Interviewer: The target is a STAS/SEC14 domain-containing protein from a Verrucomicrobiota bacterium, possibly just one domain of it.

Target sequence: MEILPDIQFHEDLHLIVWKPRGILDEAAVNKILADLVRREATAAKPFNRFCDLSAVESFHLTFKYVFHLALHRRLSYAGREPVKSAFYVTHPEAAHIVKIHALLTDFSPLDVKMFEERKAAAKWLGVPVESLTMP

Starting antibody Fv, with each chain numbered sequentially: VH: QVQLVQSGAEVKKPGASVKVSCKASGYTSTAYLLHWVRQAPGQGLEWMGETFEFLDEATYNEKFKGKATMTRDTSTSTAYMELSSLRSEDTAVYYCTIYTLSPFYQRYWGQGTLVTVSS VL: DIVMTQTPLSLSVTPGQPASISCRSSQSPNNKDIPYFYEWYLQKPGQSPKLLIYKLSNNNSGVPDRFSGSGSGTGFTLKISRVEAEDVGVYYCFQLAVTQDTFGGGTKLEIK

Co-folded model of the target and the binder:
């Protein structure tokens, strides 16, 4: 099975690791969402997420897209068990977008947190830190 | 107890400008999408454009580009819409309205501001 | 430019009878993985509009279950299973899209 270079699934940990590179646009976000939907359709429980934004060079996302995405995700997870989404952030631009996303998903099953260190994200997710590293 | 309170009714002559305000209160989350909507007498609702609290940019309906200027003052939770070069066709009720996602999806409307343009 | 075509322009309904209002968008959704967002609003005489249905078929808080929304593609419908006197007003469909938002032209509901 061929593994996409920016996505890795750890079924034993119920974890998805995502590390987009270059331009983060609507197409890249839509792709990871489609992969999640596909995987969760047959999984016993939803995956927690680790999103490494450190390799993103620029963000091509409008606020209107971010708002629609948050609305869609809130409605898709309504009444479901909580899901942790850890975002690893090293740049101020990424921090701004993640803060907006966290505010829009507040009080939903989607528990979004921002981390400046992989070790802290691993502790919060309850996984080994080496599981958060992409090749 | 989210409330949107708009500035009072205005009577203007053709060629003047008007600035309508909309103050949001009672919402503790800071992320919401704000729209401006107009309704001419006896007519339907018309989306004019939108602003977002964390950006000083607006997205406009093409019909209102150059006519409307939408701004926000995040420190006072107040949105503004300015209409320039008023004509009698600009007579309408102007609503501000917001979408909130947290804790629940909801839409709240201001009471509307009547702008009357007559000579 | 998105056009929302709403039919009929007006309805006169005997109390207790069903009503149906249709809306069609001129533009398909531009992202199948994030559903496009259709809403229905009621504006009662002398009031600001109020949200009835969000995301095609979800009733807003406090909206009776006699109201229902459905649709697919560019066409969607609001149904009232039993019209009551308090339902009088103008109904608007609305598309919340990634690029531009649009209201339909409205449908006036009256009791006869």
């Amino acid at each position: 099975m061929e593994i996409l270079p920016d996505i890795q699934f750890h079924e034993d940990l119920h974890l998805i690791v995502w590390k987009p590179r270059g331009i983060l646009d609507e197409a890249a976000v839509n792709k990871i969402l489609a992969d999640l939907v596909r995987r969760e359709a047959t999984a016993a429980k939803p995956f927690n997420r680790f999103c490494d934004l450190s390799a993103v060079e620029s963000f091509h996302l409008t606020f209107k897209y971010v708002f629609h995405l948050a609305l869609h995700r809130r409605l898709s997870y309504a009444g479901r068990e909580p899901v942790k989404s850890a975002f690893y952030v090293t740049h101020p631009e990424a921090a701004h977008i993640v803060k907006i996303h966290a505010l829009l998903t507040d009080f939903s099953p989607l528990d979004v947190k921002m981390f400046e260190e992989r070790k802290a994200a691993a502790k919060w997710l309850g996984v080994p830190v080496e599981s958060l590293t992409m090749p | 107890q989210v409330q949107l309170v708009q500035s009072g009714a205005e009577v203007k002559k053709p060629g003047a400008s008007v600035k309508v305000s909309c103050k949001a209160s009672g919402y503790t989350s800071t992320a919401y999408l704000l729209h401006w909507v107009r309704q001419a007498p006896g007519q339907g609702l018309e989306w004019m454009g939108e602003t977002f609290e964390f950006l000083d940019e607006a997205t406009y309906n093409e019909k209102f580009k150059g006519k409307a200027t939408m701004t926000r003052d995040t420190s006072t939770s107040t949105a503004y819409m300015e209409l320039s070069s008023l004509r009698s066709e600009d007579t309408a009720v102007y609503y501000c309205t917001i979408y909130t996602l947290s804790p629940f999806y909801q839409r709240y409307w201001g009471q509307g501001t009547l702008v009357t343009v007559s000579s | 430019d998105i056009v929302m075509t709403q039919t009929p322009l007006s309805l006169s309904v005997t109390p207790g009878q069903p009503a149906s209002i249709s809306c069609r968008s001129s533009q398909s959704p531009n992202n199948k993985d994030i559903p496009y967002f259709y809403e229905w609003y009621l504006q009662k005489p002398g009031q600001s509009p109020k949200l009835l249905i969000y995301k095609l078929s979800n009733n807003n808080s406090g909206v009776p279950d006699r109201f229902s929304g459905s649709g697919s593609g560019t066409g969607f419908t609001l149904k009232i299973s039993r019209v009551e006197a308090e339902d009088v007003g103008v109904y608007y469909c609305f598309q919340l899209a990634v690029t531009q938002d649009t209201f339909g032209g409205g449908t006036k509901l009256e009791i006869k």

Where is the site?

Designer: Mostly on helices, covering target Phe63 to Leu75 and Ile100 to Leu104, plus Asn30 and the loop residues Asp106 and Phe107. All structures and effects here come from prediction, and real binding may differ.

Interviewer: What does serine in place of light Val98 do?

Designer: This CDR-L3 valine rests against target His68. Predicted binding is stronger, making this the best design so far. Ser98 forms a backbone hydrogen bond to target Lys64, and light Leu96 gains one to His68, though light Asn31 loses its bond to target Asn30. The smaller residue may let the loop settle closer.

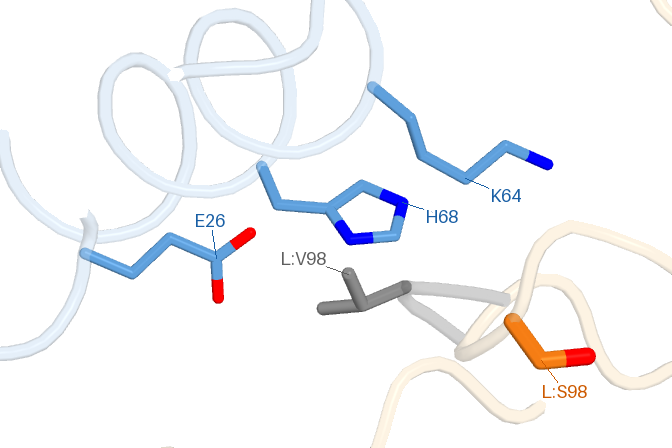
Serine in place of light Val98, with the old side chain gray, the new one orange, and target Glu26, Lys64 and His68 blue. Only one of the repeated predictions is pictured each time, with dashes for its possible hydrogen bonds; some don't hold up in repeat predictions, and the text doesn't count them.

Interviewer: And tyrosine in place of heavy Leu101?

Designer: This CDR-H3 leucine nestles among target Phe67, Ala70, Leu71, Arg74 and Leu104, with a backbone hydrogen bond to Arg74. Predicted binding is much weaker, and no reliable pose emerges. A rigid ring with a polar tip probably fits this largely greasy pocket poorly.

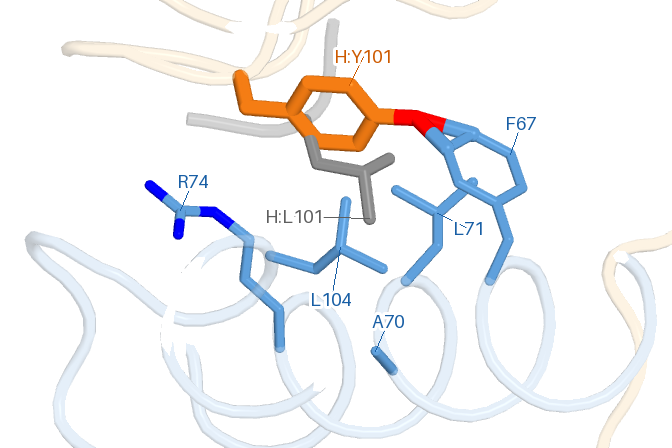
Tyrosine in place of heavy Leu101, with target Phe67, Ala70, Leu71, Arg74 and Leu104.

Interviewer: What about isoleucine in place of light Phe37?

Designer: The phenylalanine, in CDR-L1, lies against target His68 and Leu71. The mutation weakens predicted binding. Isoleucine touches Leu71 and His72 instead, while heavy-chain contacts with target Leu103, Asp106 and Phe107 disappear. The flat ring may help position the whole antibody.

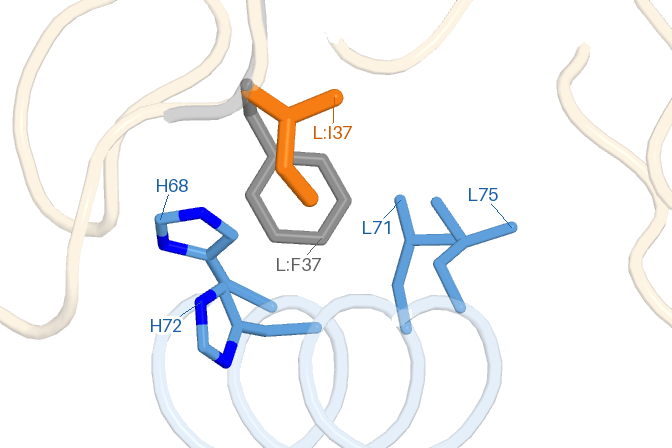
Isoleucine in place of light Phe37, with the old binder overlaid on the new pose, near target His68, Leu71, His72 and Leu75.

Interviewer: Glycine in place of light Leu96?

Designer: Leu96, in CDR-L3, makes a backbone hydrogen bond to target His68. Predicted binding is about the same, so leucine stays. Glycine keeps that bond, suggesting the side chain matters little.

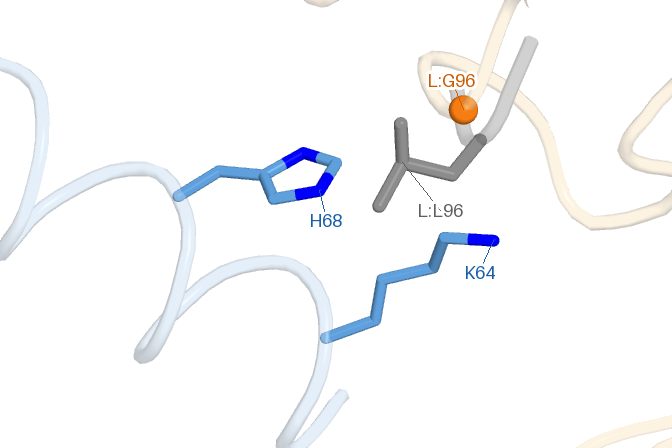
Glycine in place of light Leu96, with target Lys64 and His68.

Interviewer: How does proline in place of light Asp101 fare?

Designer: This CDR-L3 aspartate forms a salt bridge with target Lys64. With proline, predicted binding is far weaker. The pose is too uncertain to read, but proline removes the charge and constrains the backbone, and either could be responsible.

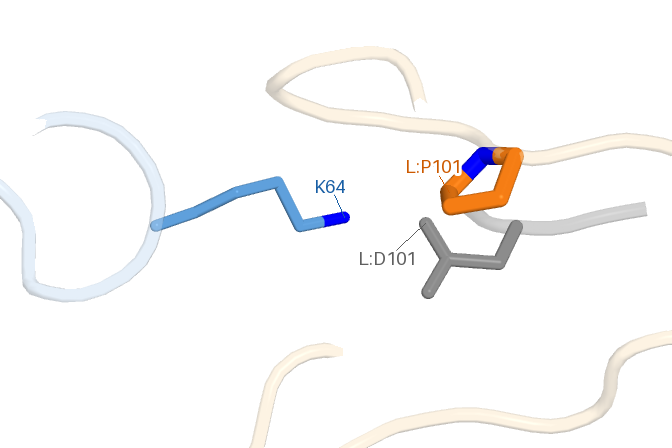
Proline in place of light Asp101, with target Lys64.

Interviewer: What happens with tryptophan in place of heavy Leu101?

Designer: The leucine fills the pocket between target Phe67, Arg74 and Leu104. Predicted binding comes out weaker. Tryptophan keeps the Arg74 backbone bond and adds a bond to target Leu103's backbone, but no longer nestles against Ala70 or Arg74. Heavy Tyr99 and Ser102 also lose their contacts. Since this larger ring costs less than tyrosine, shape seems to matter beyond size alone.

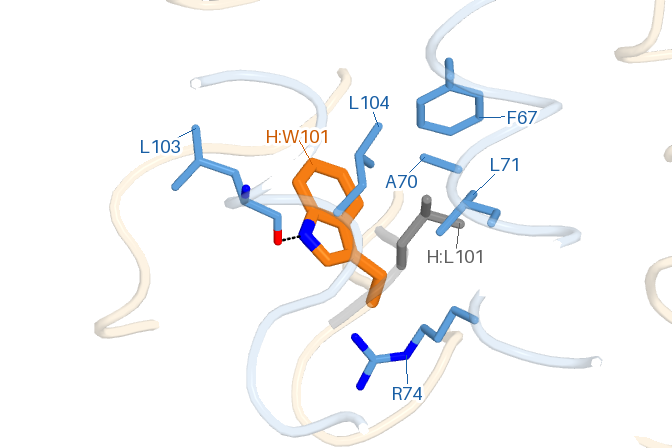
Tryptophan in place of heavy Leu101, with target Phe67, Ala70, Leu71, Arg74, Leu103 and Leu104.

Interviewer: And tryptophan in place of heavy Tyr99?

Designer: Tyr99, in CDR-H3, leans on target Phe67. Predicted binding becomes much weaker. There is no dependable pose to explain why, though the double ring might crowd its neighbors.

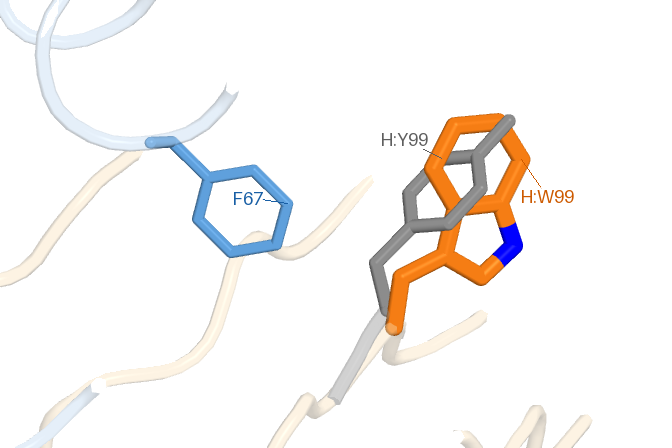
Tryptophan in place of heavy Tyr99, with target Phe67.

Interviewer: What about isoleucine in place of heavy Ser102?

Designer: This CDR-H3 serine touches target Asp106 and hydrogen-bonds to its backbone. The design has weaker predicted binding. Isoleucine reaches target Leu103, Leu104 and Phe107 but cannot make that bond, and heavy Pro103 loses touch with Phe107. Extra hydrophobic contact apparently fails to replace a small, well-placed hydroxyl.

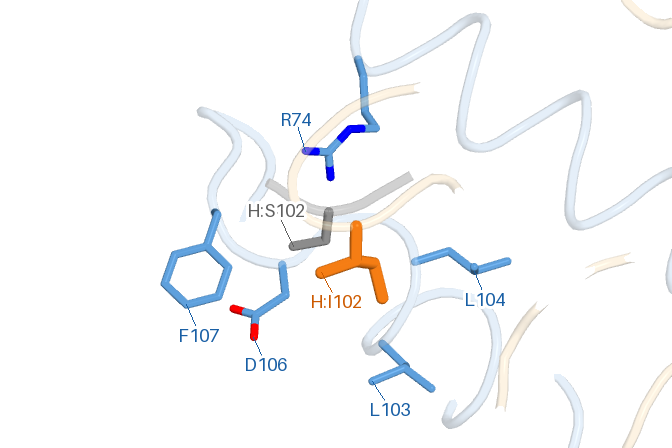
Isoleucine in place of heavy Ser102, with target Arg74, Leu103, Leu104, Asp106 and Phe107.

Interviewer: Methionine in place of heavy Ser102?

Designer: Again the starting point is serine bonded to target Asp106. Predicted binding is far weaker, with no trustworthy pose. Methionine is flexible, but it too adds bulk and lacks the hydroxyl, which may be the shared problem.

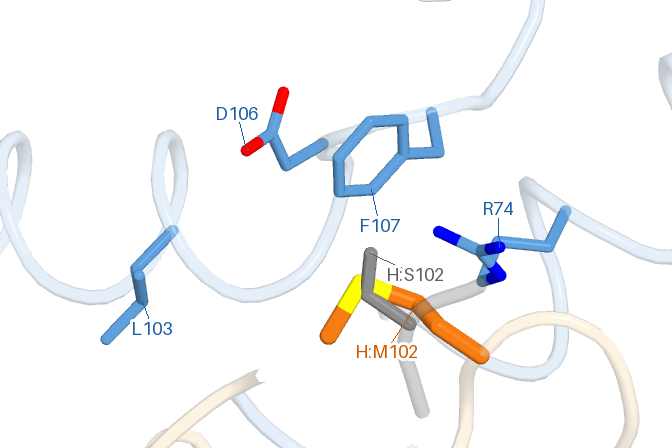
Methionine in place of heavy Ser102, with target Arg74, Leu103, Asp106 and Phe107.

Interviewer: What does aspartate in place of heavy Phe54 do?

Designer: The phenylalanine, in CDR-H2, touches target Leu103. Predicted binding gets stronger, and this becomes the best design so far, retaining light Ser98. Aspartate makes no lasting target contact, and heavy Tyr105 loses contact with target Phe67, so the contacts don't explain the gain. Perhaps this position simply suits a smaller, water-loving residue.

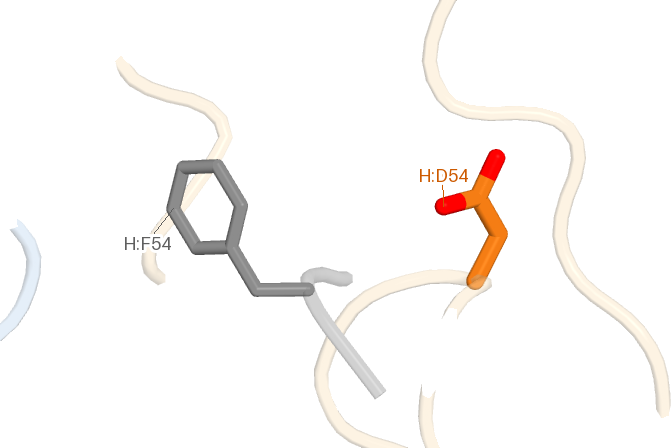
Aspartate in place of heavy Phe54, with the old binder overlaid on the new pose and no target residue near enough to show.

Interviewer: And threonine in place of heavy Pro103?

Designer: This CDR-H3 proline sits against target Phe107 and makes a backbone hydrogen bond to Arg74. The mutation leaves predicted binding much weaker. Threonine keeps the bond but loses Phe107, and heavy Ser102 trades its Asp106 bond for a backbone bond to Arg74. Proline's rigidity probably holds the loop in shape.

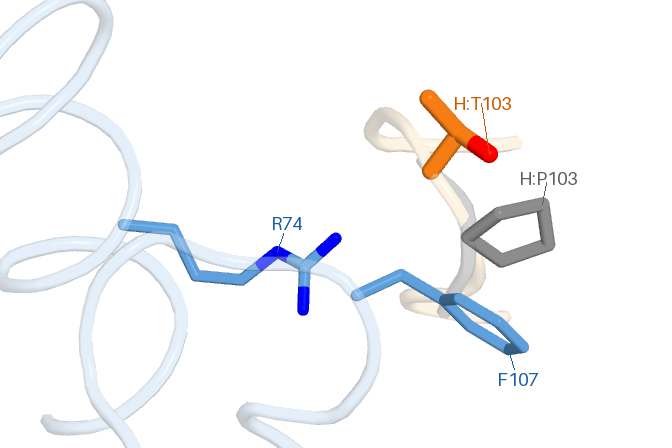
Threonine in place of heavy Pro103, with target Arg74 and Phe107.

Interviewer: How about tryptophan in place of heavy Ser102?

Designer: Serine still bonds to the backbone of target Asp106. Predicted binding turns far weaker. Tryptophan touches only target Phe107, and both heavy Leu101 and Pro103 lose their backbone bonds to Arg74. Its bulk likely displaces the loop.

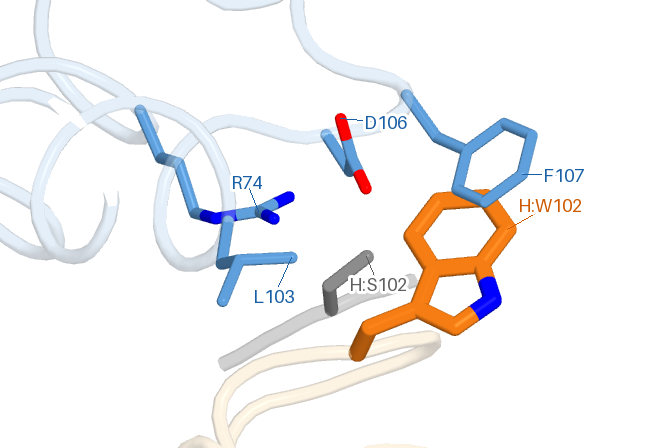
Tryptophan in place of heavy Ser102, with target Arg74, Leu103, Asp106 and Phe107.

Interviewer: Asparagine in place of light Asp33?

Designer: In the best design so far, this CDR-L1 aspartate touches and hydrogen-bonds to target Asn30. Predicted binding is essentially unchanged, and aspartate stays. Asparagine still touches Asn30 but swaps that bond for a backbone bond to target His72. The charge seems dispensable.

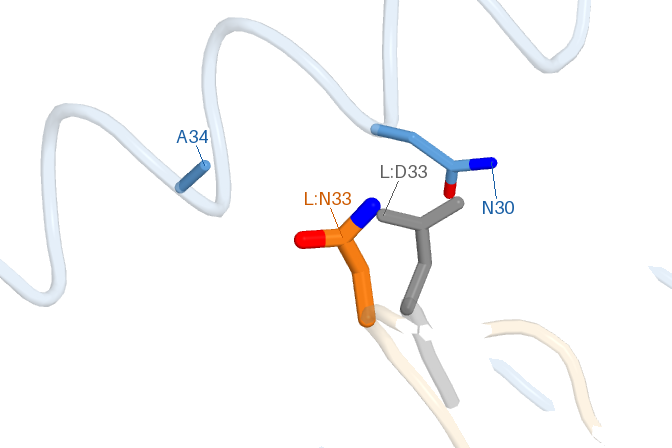
Asparagine in place of light Asp33, with target Asn30 and Ala34.

Interviewer: What about tyrosine in place of heavy Pro103?

Designer: The proline contacts target Arg74 and Phe107. Much weaker binding is predicted. Tyrosine preserves both contacts, yet heavy Ser102 again switches from target Asp106 to Arg74. Two different replacements causing the same shift suggests that proline's main job is shaping the backbone.

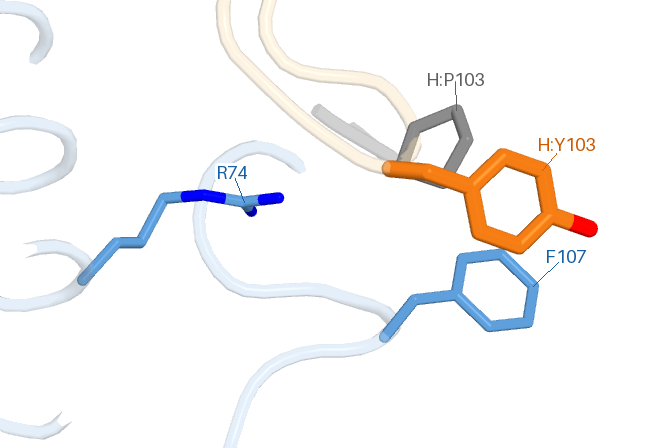
Tyrosine in place of heavy Pro103, with target Arg74 and Phe107.

Interviewer: And tyrosine in place of heavy Leu101, now alongside heavy Asp54?

Designer: Leucine still occupies its pocket and bonds to target Arg74. Predicted binding is again far weaker. This time there is a pose: tyrosine touches only target Phe67 and Leu104, losing Ala70, Leu71 and Arg74. The pocket appears to prefer leucine's branched shape to either ring.

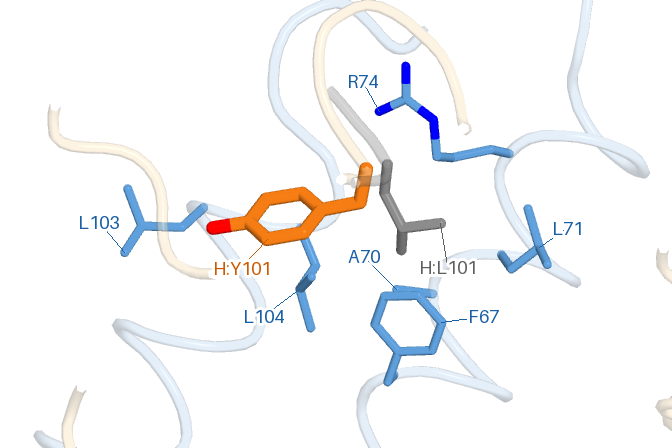
Tyrosine in place of heavy Leu101, with target Phe67, Ala70, Leu71, Arg74, Leu103 and Leu104.

Interviewer: Which design is best overall?

Designer: The one with serine in place of light Val98 and aspartate in place of heavy Phe54. Its predicted binding is much stronger than the starting design's, with moderate confidence in the modelled interface.

Its sequence: VH: QVQLVQSGAEVKKPGASVKVSCKASGYTSTAYLLHWVRQAPGQGLEWMGETFEDLDEATYNEKFKGKATMTRDTSTSTAYMELSSLRSEDTAVYYCTIYTLSPFYQRYWGQGTLVTVSS VL: DIVMTQTPLSLSVTPGQPASISCRSSQSPNNKDIPYFYEWYLQKPGQSPKLLIYKLSNNNSGVPDRFSGSGSGTGFTLKISRVEAEDVGVYYCFQLASTQDTFGGGTKLEIK

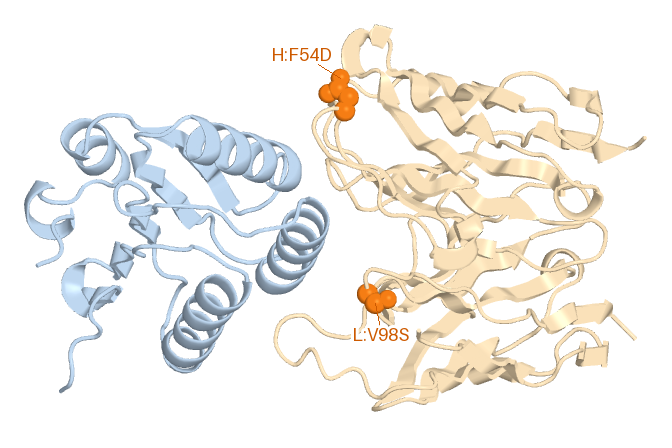
The whole final complex, with the target pale blue, the binder pale orange and the mutated side chains as orange spheres.

Interviewer: So what does this target want from a binder?

Designer: The predictions favor a precisely shaped CDR-H3: leucine at heavy 101 for the hydrophobic pocket, serine at 102 to bond with target Asp106, and proline at 103 to hold the loop by Arg74 and Phe107. Heavy Tyr99 suits target Phe67, and light Phe37 suits His68. Around target Lys64, they favor small, polar light Ser98 and acidic light Asp101. Heavy 54 does better with aspartate than phenylalanine, while light 33 and 96 tolerate the changes tried. They argue against bulkier residues in this stretch of CDR-H3, proline at light 101, and trading the Asp106 hydrogen bond for more greasy contact.